Reading a nanobody interface on ParE

The nanobody covers a mixed surface on the plasmid stabilization system protein ParE: a helix near the start of the chain, hydrophobic and basic side chains on the strands, and a loop bearing a phenylalanine and an aspartate. All structures and binding outcomes here are computed predictions, not laboratory measurements.

Target sequence: MNYRIELAATAKADIRETTRWLRDEASQAVADRWLAGLDKAMATLASCPLLCPVAAENDKFDVEIRELLHGRKKNKYRIIFTIRDDQVFILYVRHVVRDEIEPETAP

Starting nanobody: QVQLQESGGGLVQPGGSLRLSCAASGDTSRILIMGWYRQSPGKQRELVATITSGDITDHVYSVKGRFTISRENAKNAWYLQMNSLKPEDTGVYYCHAIDLRLIESWGQGTQVTVSS

A model of the two together, with the target as the first chain:
């Protein structure tokens, strides 16, 4: 049984920002390779998404969130998703150095 | 089904402030992520800020320090406080919600115009 992979608008926005940044700072070819690699990584979630660990921010969400790490060294990204029934819903795609989602009340 | 309605847009001078409001109606008890997006003429809709039901906020770099997203849980409403507005902030602003069933909803949009 395979899960359906869906991208939230938040994840689509993250991907668009990253591809734009890569195109501007490197090249369209670099952006295209990154996107192809990301697509392959997200596709792996169709089979065994429960093997991915629970994300560090999980206690700050009303649903269980998990992460899949994609990439190497300084170009690692967190694919942050939740699972409901037969659906994997990708919420964010964030560079690992962007290490905080700040609550309003956090110092 | 969640319906979203924006308000608070308008015309403002550079350096001015506006506060956008999004009111949610319908089956609103299970909103997970609330957000604001904007679309400038000739461009794609882009994310501005999000806030989760757990009060995790995120703002895109271009608005950090100037815009603040907040929510009012009891009224099923969230807000975008926009300070130090610039002409490049001009666009149609849309509120957005993801519920716990992972259904996404969009508002109709409110125009923000920052005239130089």
């Amino acid at each position: 049984m395979n899960y359906r992979i869906e991208l939230a608008a938040t994840a689509k926005a993250d991907i668009r920002e990253t591809t734009r940044w890569l195109r501007d700072e490197a090249s369209q070819a670099v952006a295209d390779r990154w996107l192809a690699g990301l697509d392959k990584a997200m596709a792996t979630l169709a089979s065994c998404p429960l093997l991915c660990p629970v994300a560090a921010e999980n206690d700050k969400f009303d649903v269980e969130i998990r992460e899949l790490l994609h990439g190497r060294k300084k170009n690692k990204y967190r694919i942050i998703f939740t699972i409901r029934d037969d659906q994997v819903f990708i919420l964010y795609v964030r560079h690992v150095v962007r290490d905080e989602i700040e609550p309003e009340t956090a110092p | 089904q969640v319906q979203l309605q924006e308000s608070g847009g308008g015309l403002v001078q550079p350096g001015g402030s506006l506060r956008l409001s999004c009111a949610a109606s319908g089956d609103t008890s299970r909103i997970l992520i609330m957000g604001w997006y904007r679309q400038s003429p000739g461009k794609q809709r882009e994310l501005v800020a999000t806030i989760t039901s757990g009060d995790i906020t995120d703002h895109v770099y271009s608005v950090k320090g100037r815009f603040t997203i907040s929510r009012e849980n009891a009224k099923n409403a969230w807000y975008l406080q926009m300070n130090s507005l610039k002409p490049e902030d001009t666009g149609v602003y849309y509120c957005h919600a993801i519920d716990l069933r992972l259904i996404e909803s969009w508002g109709q949009g409110t125009q923000v115009t920052v005239s130089s």

Numbering is sequential along each chain, with no antibody scheme. Each round makes its swaps in the running best nanobody and is compared with it.

Problem: What does Asp55Leu in CDR2 do?

Solution: Predicted binding is weaker. Asp55 makes a backbone-to-backbone hydrogen bond with target Glu104, while the leucine variant cannot be placed reliably. Leucine has the same backbone groups, so aspartate may matter by shaping the loop. The starting design stays.

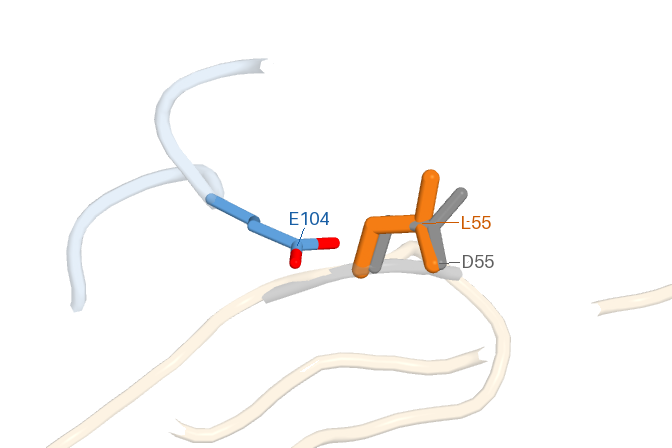
Asp55Leu near target Glu104, with the old side chain gray, the new one orange and target residues blue. Each close-up shows one of several predicted models, with close polar atoms joined by dashes; the description keeps to bonds found in a majority of the models.

Problem: How do Ile56Arg in CDR2 and Leu100Ile in CDR3 fare together?

Solution: Predicted binding is stronger, and both are kept. Ile56 touches target Lys60, Phe61 and Ile101; arginine touches Glu57 and Lys60 and forms a salt bridge with Glu102. Binder position 100 shifts from target Asp62 to Val63, a more natural hydrophobic partner.

Elsewhere, binder Ile33 reaches target Phe61, binder Thr52 and Gly54 gain hydrogen bonds to the target's Lys60 backbone, and binder Asp58 loses its salt bridge with target Arg98. Neither swap can be credited alone.

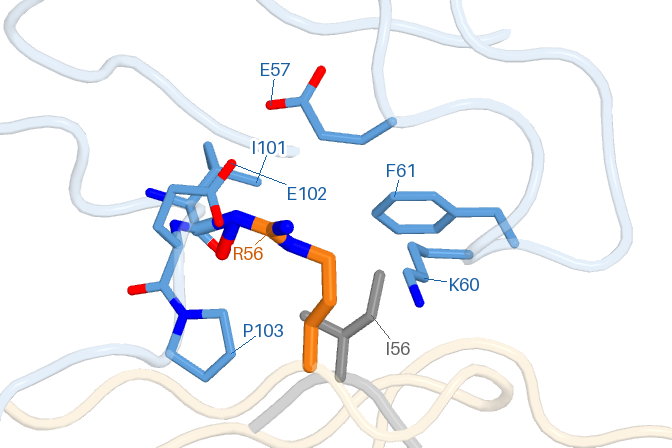
Ile56Arg with target Glu57, Lys60, Phe61, Ile101 and Glu102.

Problem: What follows from Gly54Glu in CDR2 with Arg101Asp in CDR3?

Solution: The pair is predicted to be very harmful and is dropped. Gly54 bonds to the backbone of target Lys60, and Arg101 lies against the like-charged target Arg84; the variant has no dependable placement. Aspartate might seem to suit Arg84, and glutamate might strain a glycine turn, but their effects cannot be separated.

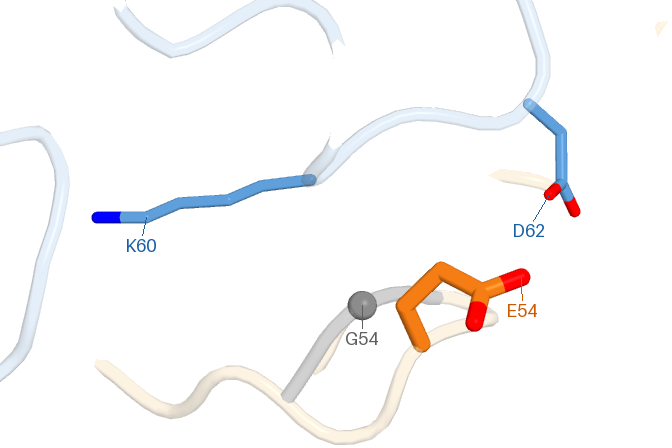
Gly54Glu with target Lys60 and Asp62.

Problem: What happens with Arg56Leu in CDR2?

Solution: Predicted binding is improved, and leucine joins the running best. It keeps contact with target Glu57 and Lys60 but gives up the Glu102 salt bridge. Fitting against the carbon portions of those side chains may be worth more than the charge pair.

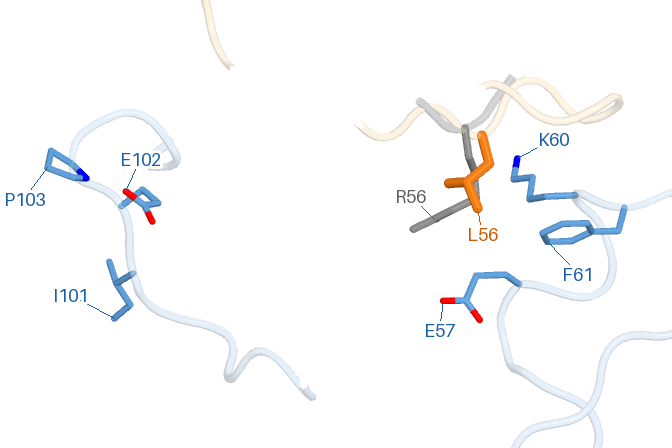
Arg56Leu with target Glu57, Lys60 and Glu102.

Problem: How does Leu102Val in CDR3 compare?

Solution: It is predicted to impair binding, so leucine remains. Leucine spans target Thr82, Arg84 and Phe89, whereas valine meets only Phe89. The shorter side chain probably leaves this strand surface underfilled.

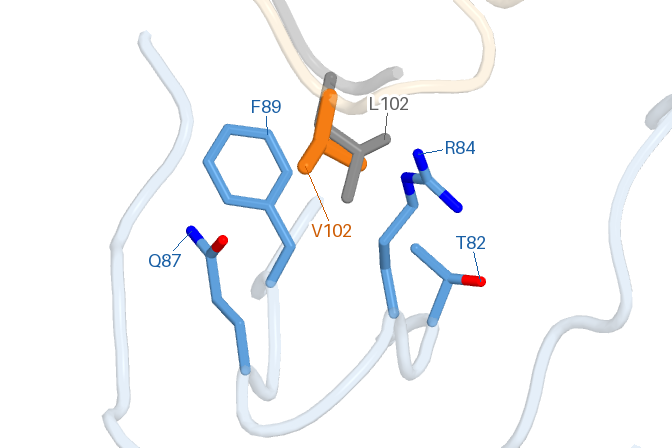
Leu102Val with target Thr82, Arg84 and Phe89.

Problem: What is the effect of Arg101Tyr in CDR3?

Solution: The swap is predicted to be helpful and is carried forward. Both residues lie against target Arg84. Tyrosine plausibly removes charge repulsion while offering a ring that suits arginine's flat, positive end.

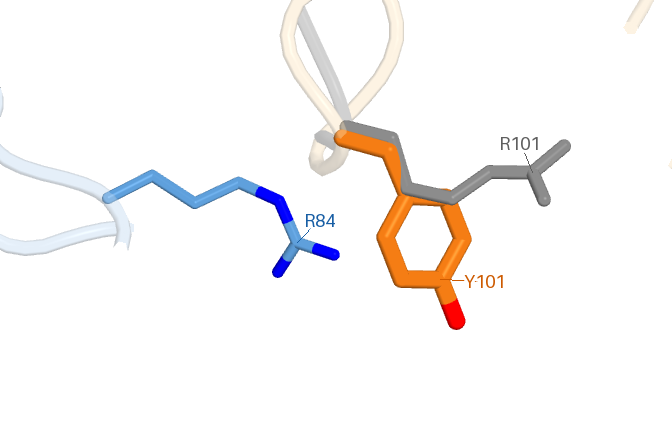
Arg101Tyr beside target Arg84.

Problem: And Tyr101Trp at the same position?

Solution: Predicted binding is reduced, and tyrosine stays. Tryptophan still touches target Arg84, so the contacts do not explain the difference. An aromatic ring alone is apparently not enough.

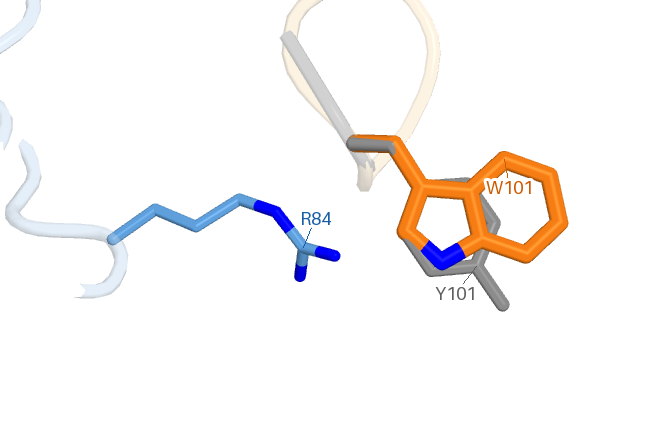
Tyr101Trp beside target Arg84.

Problem: What does Ser53Asp in CDR2 bring?

Solution: Predicted binding is much weaker, so serine is retained. Serine hydrogen-bonds to both the backbone and side chain of target Asp62. Aspartate still touches that residue, but loses the bonds and sets two negative charges together, a likely cause of the drop.

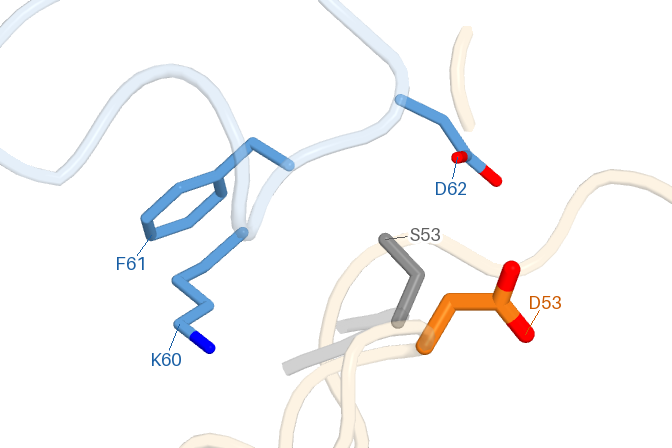
Ser53Asp with target Lys60, Phe61 and Asp62.

Problem: How does the design respond to Leu32Ser in CDR1?

Solution: The swap is predicted to impair binding severely and is discarded. Leucine rests on target Phe61 and Val63. With serine, the nanobody sits differently and this position meets target Ala36, suggesting that the hydrophobic contact helps anchor the original arrangement.

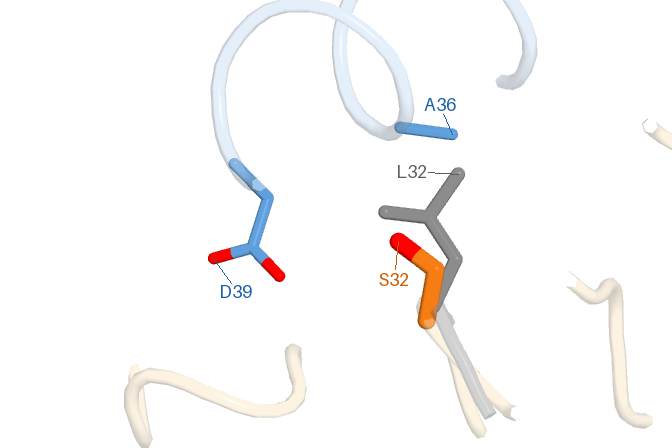
Leu32Ser with target Ala36 and Asp39, the old binder overlaid on the new pose.

Problem: What comes of Thr57His in CDR2?

Solution: Predicted binding is greatly reduced, and threonine stays. It only grazes target Glu102, while histidine makes no lasting contact and binder Leu56 gains one with target Phe61. These small changes do not account for so large a loss.

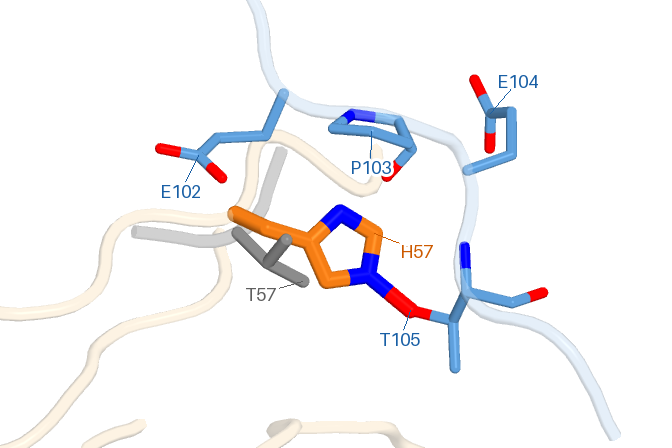
Thr57His with target Glu102, Pro103, Glu104 and Thr105.

Problem: What about His96Ala in CDR3?

Solution: This is predicted to be harmful and is not kept. Histidine leans on Ala9 in the target helix, while alanine has no consistent partner. Binder Glu104 also loses contact with target Phe89, so histidine may support its neighbor too.

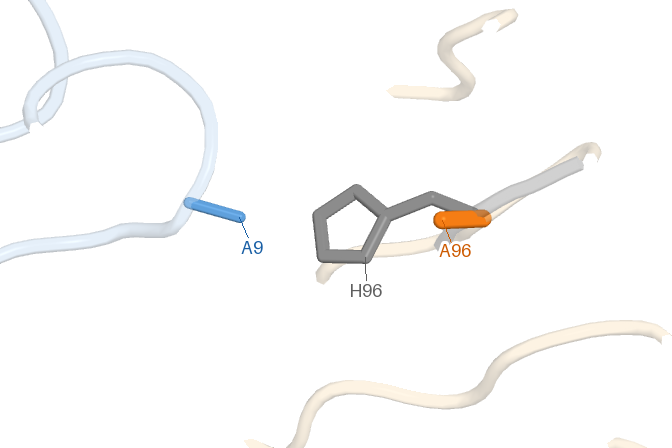
His96Ala beside target Ala9.

Problem: How do Ile33Met in CDR1 and Ser53Trp in CDR2 work in combination?

Solution: Predicted binding is far weaker, and neither is adopted. Ile33 touches target Phe61 and Tyr92, and Ser53 bonds to target Asp62; the variant finds no reliable position. Tryptophan could crowd the loop or methionine fit the rings poorly, but this round cannot distinguish them.

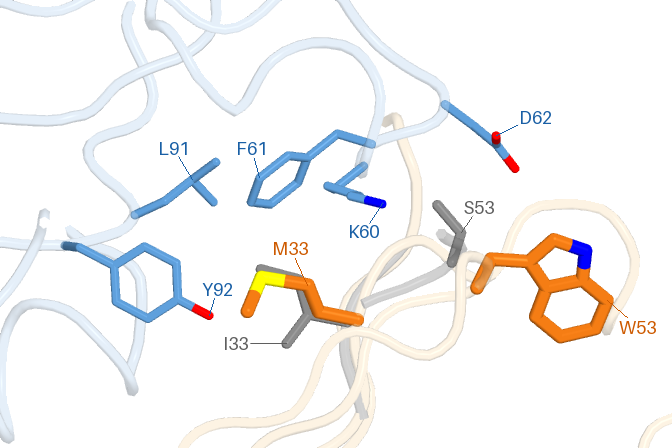
Ile33Met and Ser53Trp with target Phe61, Asp62 and Tyr92, the variant overlaid on the earlier pose.

Problem: What does Leu56Ile in CDR2 change?

Solution: It is predicted to impair binding sharply, so leucine holds. Both isomers touch target Glu57 and Lys60, but binder Thr52 and Ser53 lose their hydrogen bonds to the target backbone at Lys60 and Asp62, respectively. Isoleucine branches closer to the main chain, which may shift CDR2 out of alignment.

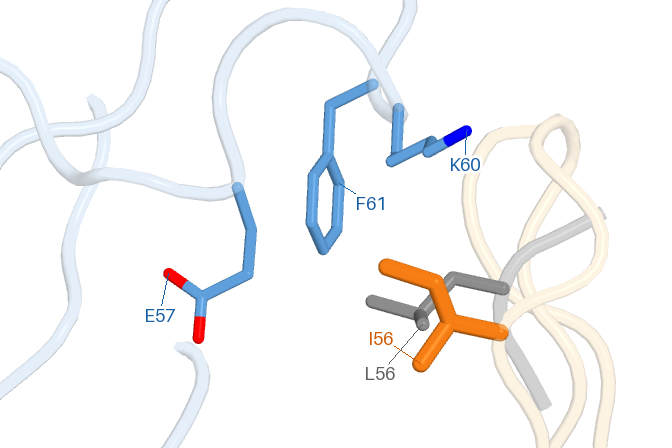
Leu56Ile with target Glu57, Lys60 and Phe61.

Problem: How does Leu56Tyr fare there?

Solution: Predicted binding is weaker, leaving leucine in place. Tyrosine keeps contact with target Lys60 but loses Glu57. A rigid ring perhaps follows this surface less closely.

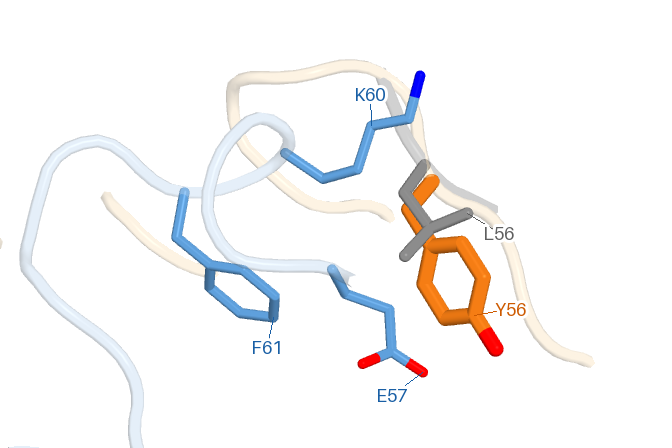
Leu56Tyr with target Glu57, Lys60 and Phe61.

Problem: What results from Glu104Asp in the binder's CDR3?

Solution: Predicted binding is reduced, and glutamate remains. It touches target Ala8 and Phe89 and hydrogen-bonds to the Ala9 backbone, whereas aspartate merely brushes Ala9. Binder His96 also loses Ala9, and a new salt bridge from binder Glu46 to target Arg20 does not compensate. With charge conserved, reach seems to matter.

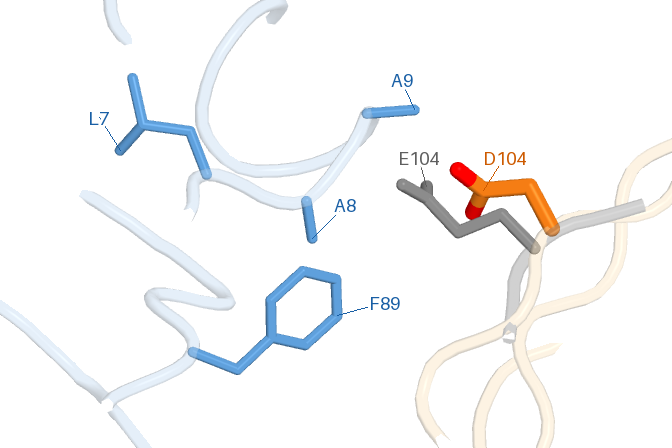
Glu104Asp with target Ala8, Ala9 and Phe89.

Problem: What does Thr52Lys in CDR2 do?

Solution: It is predicted to be very harmful and is set aside. Threonine bonds to the backbone of target Lys60 and touches Phe61; with lysine, the complex is modelled without confidence. A long, positive side chain probably suits this close approach poorly.

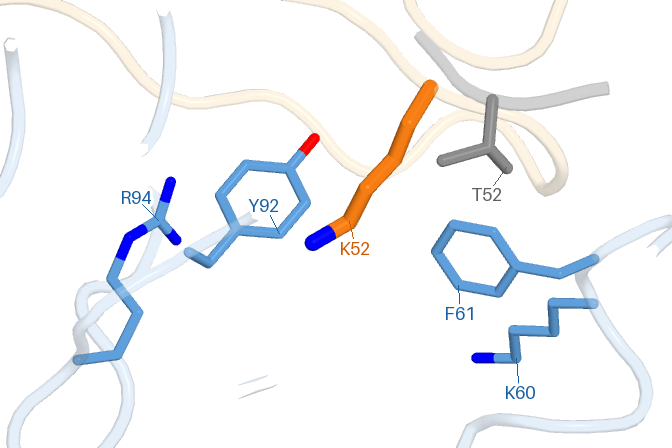
Thr52Lys with target Lys60, Phe61, Tyr92 and Arg94.

Problem: How does Leu32Lys in CDR1 turn out?

Solution: Predicted binding is much weaker, and leucine stays. Its contacts with target Phe61 and Val63 give way to an uncertain placement. Together with the serine result, this suggests the patch needs a hydrophobic partner.

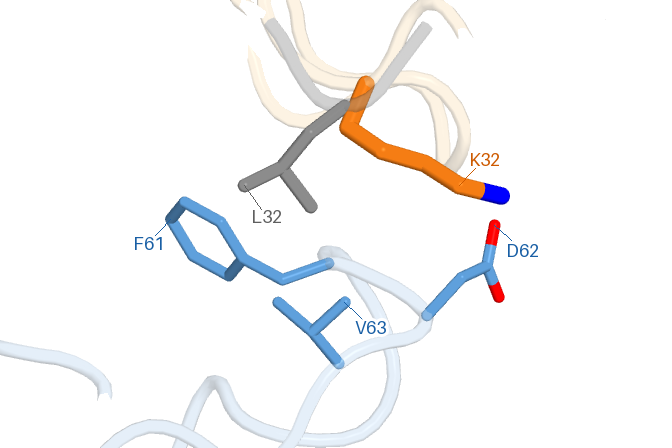
Leu32Lys with target Phe61, Asp62 and Val63.

Problem: What is the outcome of Asp58Lys in CDR2?

Solution: Predicted binding is greatly reduced, so aspartate is kept. It forms a salt bridge with target Arg94, while the lysine variant has no trustworthy placement. Reversing the charge likely turns attraction into repulsion.

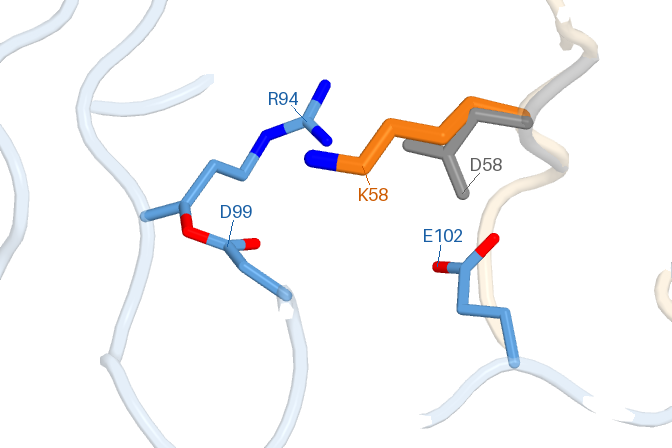
Asp58Lys with target Arg94, Asp99 and Glu102, the variant overlaid on the earlier pose.

The overall best design carries Ile56Leu, Leu100Ile and Arg101Tyr relative to the start. Its predicted binding is far stronger, and its interface is modelled with confidence.

Final nanobody: QVQLQESGGGLVQPGGSLRLSCAASGDTSRILIMGWYRQSPGKQRELVATITSGDLTDHVYSVKGRFTISRENAKNAWYLQMNSLKPEDTGVYYCHAIDIYLIESWGQGTQVTVSS

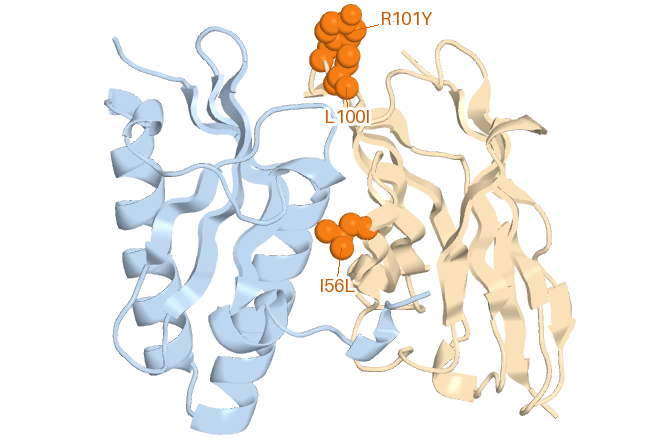
The final complex, with the target pale blue, the binder pale orange and side chains that differ from the start as orange spheres.

On the target loop, the predictions favor hydrophobic cover for Phe61 and Val63, supplied by binder Leu32, Ile33 and Ile100. They also favor compact residues in CDR2, where Thr52, Ser53 and Gly54 hydrogen-bond to target Lys60 and Asp62. Leucine is the preferred residue tried at binder position 56, against target Glu57 and Lys60.

On the strands, they favor acidic binder Asp58 opposite Arg94, tyrosine at binder position 101 against Arg84, and binder Leu102 across Thr82, Arg84 and Phe89. Around target Ala9, binder His96 and Glu104 provide the reach, beside the untested framework contacts of Tyr37 and Trp106.

The predictions disfavor like charges facing target Asp62, Arg84 or Arg94, polar residues at binder position 32, and shorter side chains at 96, 102 and 104. Even lightly contacting Asp55 and Thr57 appear worth keeping in the binder.